User: The target is a protein-tyrosine-phosphatase from Sarcocystidae: MNEILPFLFLGGLKDAENPAALEAAGVRAVVTCCTYQECPKYTEKEGLDYFRVDVEDTSREPLHLYFQEAGQFIDRYVSRQQTVLVHCKAGVSRSASVVLSYLIGCKKFALQEAFFHVLTKRPCICPNIGFMEQLCAYEREVRDSCSVCMFKYTDWYTADSSYRPAIPDLEP

The starting binder is: GKGNYSSVDWQDYLALLAEYYARKEAEAKERLAEVEASGDDSREARKEIRNLKNKIRILEEAAQ

Expert: Every structure and every effect on binding here is computed, not measured.

User: Does binding get better or worse with binder substitutions Asn4 to Arg, Tyr20 to Met and Ala62 to Asp?

Expert: Worse, by prediction, so the starting design remains the incumbent. Tyr20, in helix 1, rests on target Phe151 and Thr154 and hydrogen-bonds to Asp155. Met reaches only Met150 and Phe151, with the binder positioned differently. Asp62 loosens helix 2's contact with the target's hydrophobic Ile129, and Arg4 adds little.

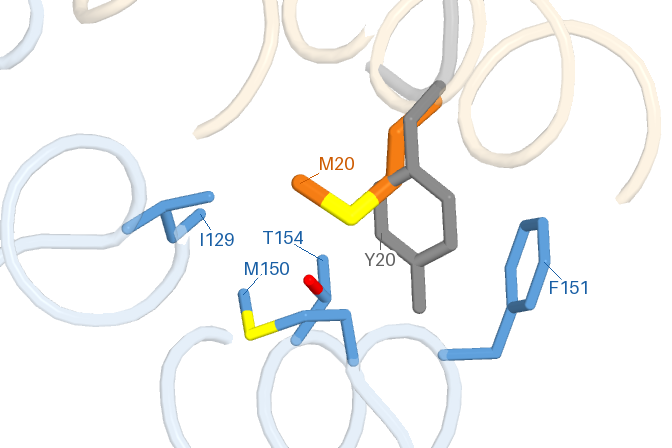
Tyr20 to Met near target Met150, Phe151 and Thr154, overlaid on the new pose, with the old side chain gray, the new orange and target residues blue. In every panel, a dashed line is a polar contact in that particular model; the text follows the consensus of the predictions, so the two can differ.

User: Do Tyr20 to Phe and Asn51 to Gln make the binder stick better?

Expert: No, predicted binding is much worse. The substitutions remove the hydroxyl facing target Asp155 and lengthen the helix 2 side chain that bonds to Asp160. No reliable pose emerges to show which matters.

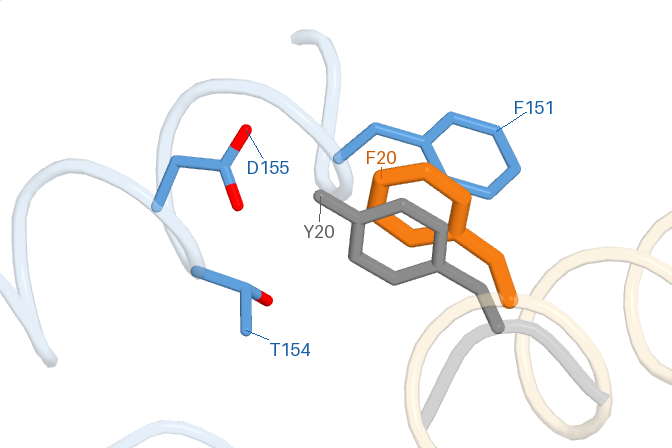
Tyr20 to Phe, overlaid on the incumbent's pose, near target Phe151, Thr154 and Asp155.

User: Would you keep or drop Tyr13 to Lys with Leu17 to Phe?

Expert: Drop it; predicted binding suffers. In helix 1, Tyr13 bonds to the target's Met150 backbone, and both original residues lie against Phe151. The binder shifts, pairing Lys13 with target Glu133 and Phe17 with Arg60, which apparently fails to compensate.

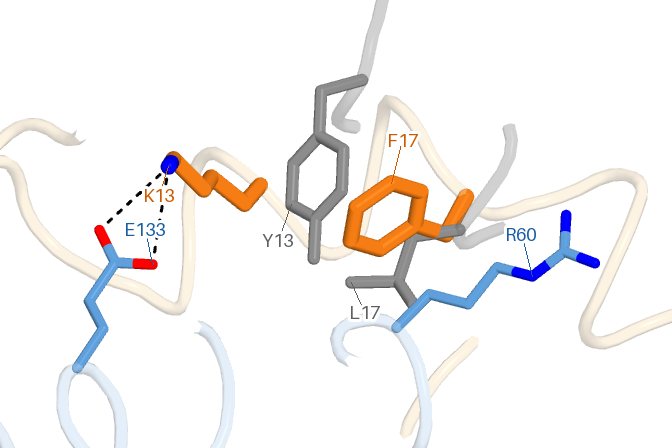
Tyr13 to Lys and Leu17 to Phe, overlaid on the new pose, near target Arg60 and Glu133.

User: Is Leu17 to Tyr with Asn51 to Gln preferable to the incumbent?

Expert: No, the incumbent is predicted to bind far better. The variant has no dependable placement. Gln51 has now accompanied this result twice, making it a suspect.

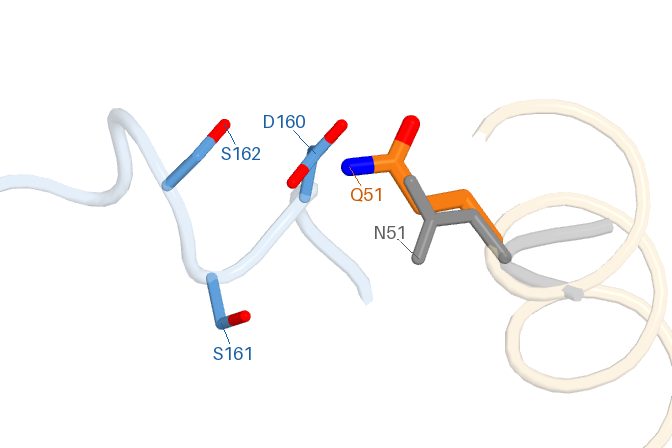
Asn51 to Gln, overlaid on the incumbent's pose, near target Asp160 and Ser162.

User: How do Gly3 to Gln, Lys47 to Ala and Glu61 to Gln affect complex formation?

Expert: It is predicted to be strongly disfavoured. In the incumbent's helix 2, Lys47 bonds to target Ser162 and Glu61 lies against Thr58 and Ser59, while Gly3, in a loop, grazes Asp144. The variant's pose is too uncertain to explain the loss.

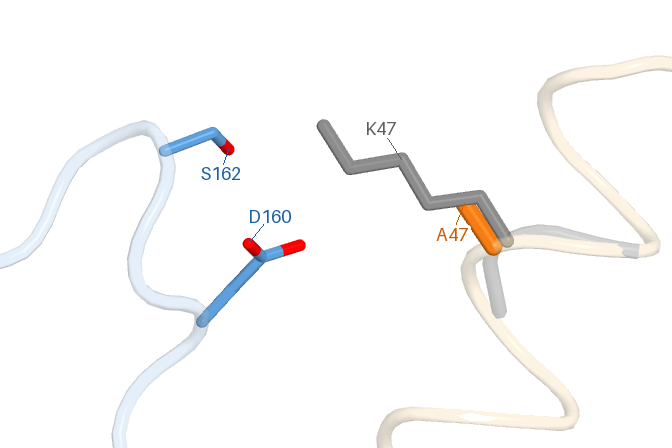
Lys47 to Ala, overlaid on the incumbent's pose, near target Asp160 and Ser162.

User: Do Tyr20 to Phe, Tyr21 to Arg and Lys47 to Glu give a stronger binder or a weaker one?

Expert: A much stronger one, by prediction, and it becomes the incumbent. In helix 1, Arg21 replaces tyrosine's hydrogen bond to target Glu133 with a salt bridge and also bonds to Thr154. Phe20 stays against target Phe151 and Thr154, while Glu47 loses Ser162. The charge pair is a plausible cause, though no substitution is isolated.

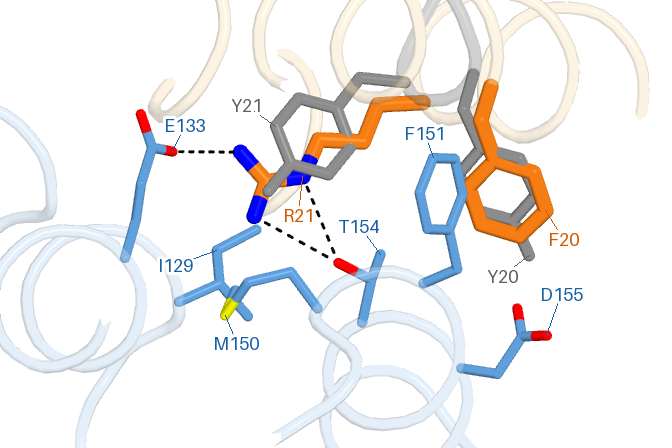
Tyr21 to Arg and Tyr20 to Phe near target Glu133, Phe151, Thr154 and Asp155.

User: Is binding better or worse with Leu17 to Tyr and Glu47 to Lys?

Expert: Better, by prediction, so this is the new incumbent. Leu17 covers target Met150 and Phe151; the larger tyrosine also reaches Glu133 and hydrogen-bonds to Thr154. Restored Lys47 only brushes Ser162, so Tyr17 is the likelier contributor.

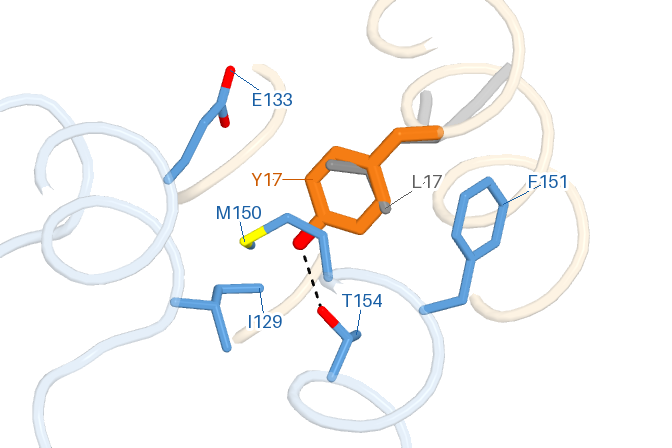
Leu17 to Tyr among target Glu133, Met150, Phe151 and Thr154.

User: Do Phe20 to Met, Glu36 to Gln and Asn51 to Gln improve binding?

Expert: No, predicted binding falls sharply. Met20 gives up target Thr154, Gln51 hardly reaches Asp160, and position 36 stays off the interface. As the binder moves, its Trp10 leaves target Cys136 and Arg140, and its Tyr13 loses the backbone bond.

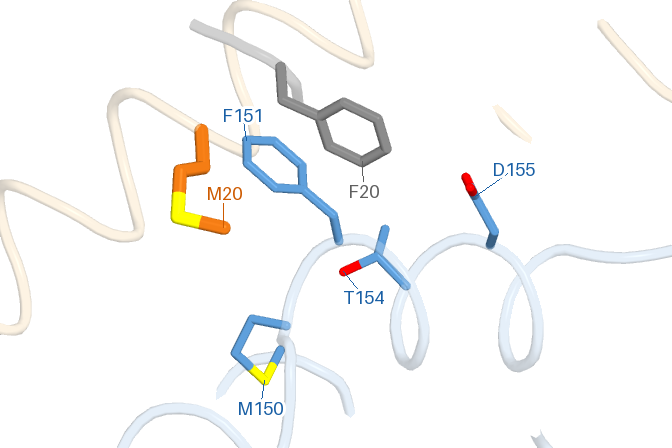
Phe20 to Met near target Met150, Phe151 and Thr154.

User: Keep or drop Leu16 to Met, Tyr17 to Met and Lys55 to Gln?

Expert: Drop it; predicted binding suffers badly, and no credible pose results. Leu16 is peripheral, but Met17 lacks tyrosine's ring and hydroxyl, and Gln55 replaces helix 2's lysine against target Thr158. Either change could matter.

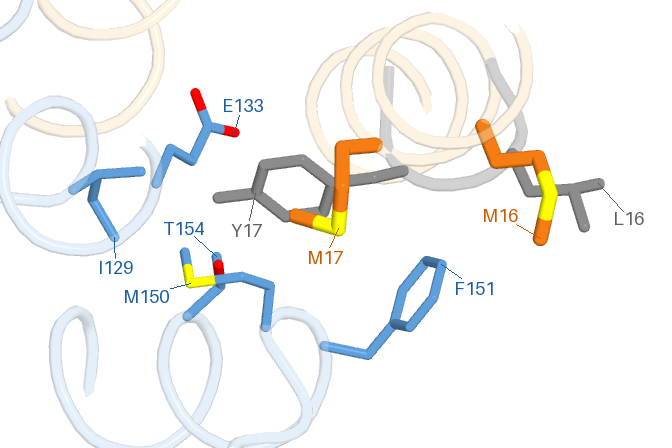
Tyr17 to Met and Leu16 to Met near target Glu133, Met150, Phe151 and Thr154.

User: Would Ser6 to Thr with Phe20 to His be preferred?

Expert: No, predicted binding is similar, and the incumbent stays. Thr6, early in helix 1, loses the backbone bond to target Arg140. His20 keeps a ring against Phe151 and trades Thr154 contact for a hydrogen bond to Asp155, suggesting a polar ring also fits.

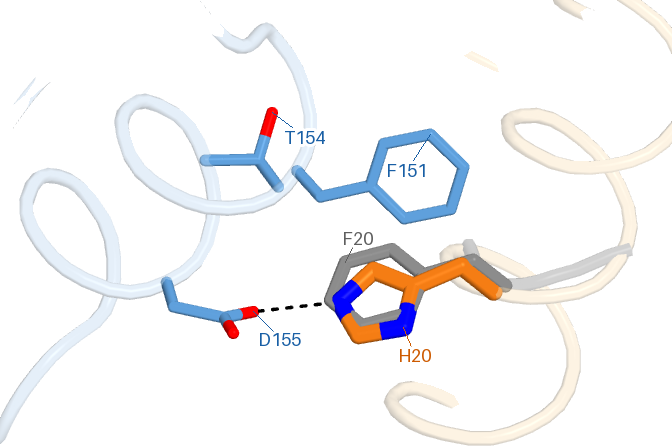
Phe20 to His near target Phe151, Thr154 and Asp155.

User: Predict the effect of Trp10 to Tyr, Leu16 to Ser and Tyr17 to Phe on complex formation.

Expert: It is predicted to be heavily disfavoured. Trp10, in helix 1, spans target Cys136, Ala137 and Arg140; the smaller tyrosine keeps only Arg140. Phe17 retains its packing but cannot hydrogen-bond to Thr154, and Ser16 remains marginal.

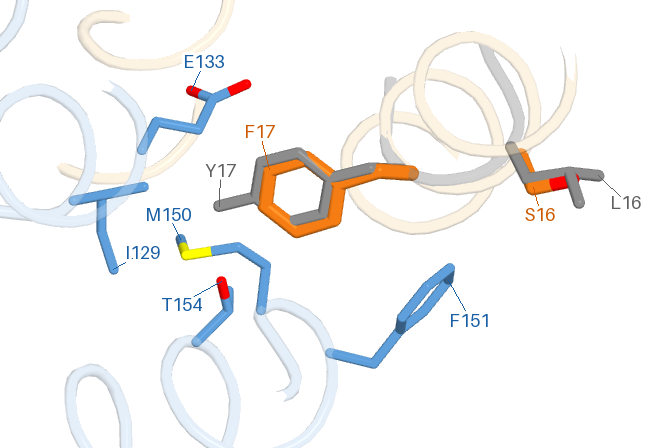
Tyr17 to Phe and Leu16 to Ser near target Met150, Phe151 and Thr154.

User: Stronger or weaker with Glu61 to Arg and Ala62 to Glu?

Expert: Far weaker, by prediction. Arg61 abandons target Thr58 and Ser59, perhaps repelled by neighbouring Arg60. Glu62 bonds to Ser59 but gives up alanine's nonpolar contact with Ile129, and the binder shifts.

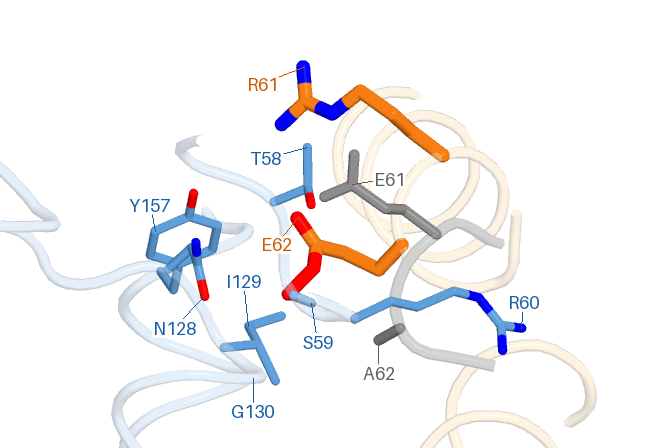
Glu61 to Arg and Ala62 to Glu near target Thr58, Ser59, Arg60 and Ile129.

User: Better or worse with Tyr13 to Phe, Tyr17 to Phe and Phe20 to His?

Expert: Much worse, by prediction. The hydrogen bonds to target Met150 and Thr154 disappear, and both new phenylalanines leave Phe151 as the binder slides. His20 was tolerated earlier, which points toward the missing hydroxyls.

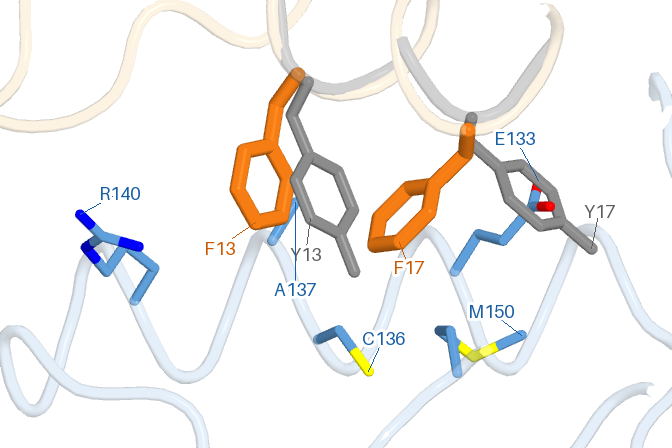
Tyr13 to Phe and Tyr17 to Phe, overlaid on the new pose, near target Glu133, Ala137 and Met150.

User: Do Leu16 to Ile and Lys55 to Ser tighten binding?

Expert: No, they are predicted to weaken it greatly. Ile16 gains contact with target Phe151, but binder Tyr17 stops resting on Thr154. Ser55 replaces lysine's packing on target Thr158 with a bond to its backbone. These modest changes do not readily explain so large a loss.

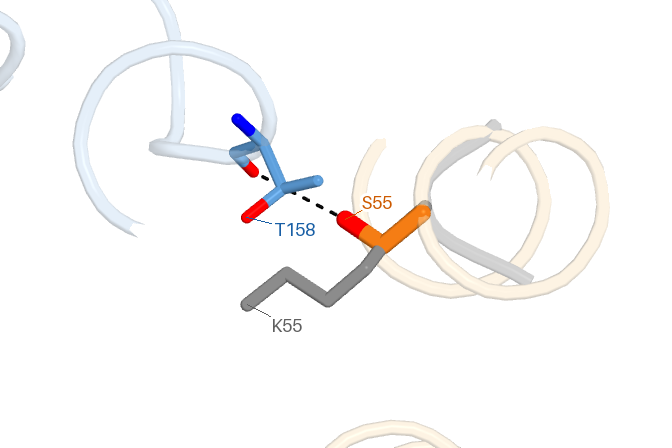
Lys55 to Ser beside target Thr158.

User: Would you keep Asn4 to His with Glu36 to Gln?

Expert: Either way; predicted binding holds level, and the incumbent stays. Neither helix 1 position touches the target consistently, before or after. That suggests Met20 or Gln51 caused the earlier loss involving Gln36.

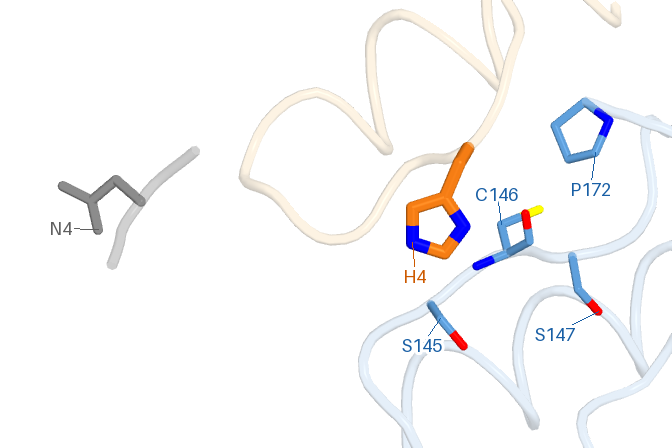
Asn4 to His, overlaid on the new pose, near target Ser145, Cys146 and Ser147.

User: Is Asn4 to His with Arg43 to Pro preferable?

Expert: No, neither design is predicted to bind better, so the incumbent stands. His4 here hydrogen-bonds to target Asp144 without evident benefit. Proline can disrupt helices, but position 43 in helix 2 seems to tolerate it and stays clear of the target.

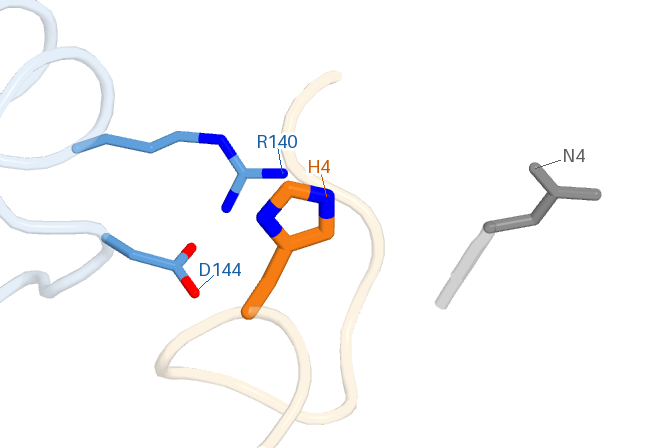
Asn4 to His, overlaid on the new pose, near target Arg140 and Asp144.

User: What happens to complex formation with Tyr17 to Phe, Asn51 to Gln and Ala62 to Asp?

Expert: It is predicted to be strongly disfavoured. Phe17 loses the bond to target Thr154, and Asp62 brings negative charge near Glu133. Gln51 does bond to target Asp160, but binder Ile58 and Glu61 lose contacts farther along helix 2.

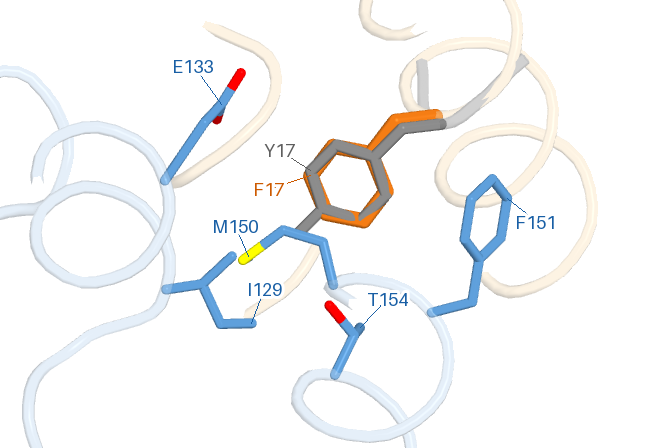
Tyr17 to Phe among target Ile129, Glu133, Phe151 and Thr154.

User: Stronger or weaker with Ser6 to Thr, Val8 to Arg and Glu30 to Arg?

Expert: Neither; predicted binding is equivalent, and the incumbent stays. Thr6 keeps the bond to target Arg140, which uses the binder's backbone. Helix 1 positions 8 and 30 make no lasting target contact.

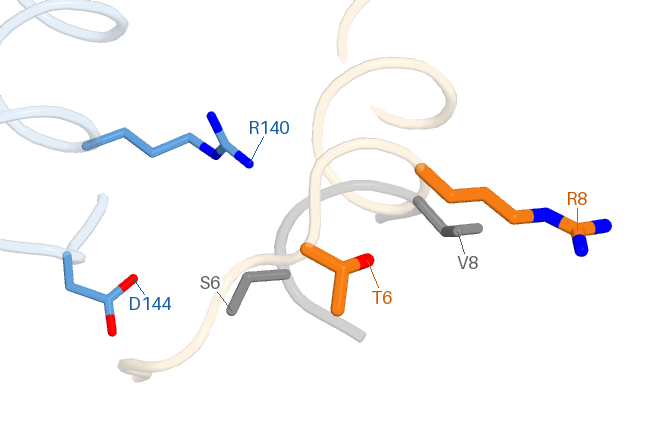
Ser6 to Thr and Val8 to Arg near target Arg140 and Asp144.

User: Which design is best overall, and what does this target want?

Expert: The best carries Leu17 to Tyr, Tyr20 to Phe and Tyr21 to Arg, with a confidently modelled interface and far better predicted binding than the start: GKGNYSSVDWQDYLALYAEFRARKEAEAKERLAEVEASGDDSREARKEIRNLKNKIRILEEAAQ

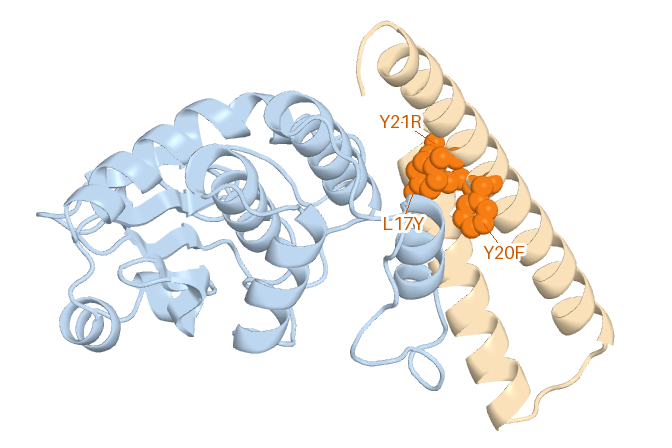
The final complex, with target pale blue, binder pale orange and substituted side chains as orange spheres.

The predictions favour an aromatic face on binder helix 1: Trp10 over target Cys136, Ala137 and Arg140; Tyr13 and Tyr17 against Met150 and Phe151, with hydroxyls for the Met150 backbone and Thr154; and a ring at 20. Beside these, positive Arg21 and Lys24 pair with target Glu133 and Asp155.

On helix 2, they favour keeping Asn51 at target Asp160, Lys55 on Thr158, Glu61 at Ser59, and nonpolar Ile58 and Ala62 against Ile129.

Binder positions 4, 8, 30, 36 and 43 appear tolerant. The predictions argue against Phe17, Met20, Gln51 and acidic residues at 62, although each appears only alongside other substitutions.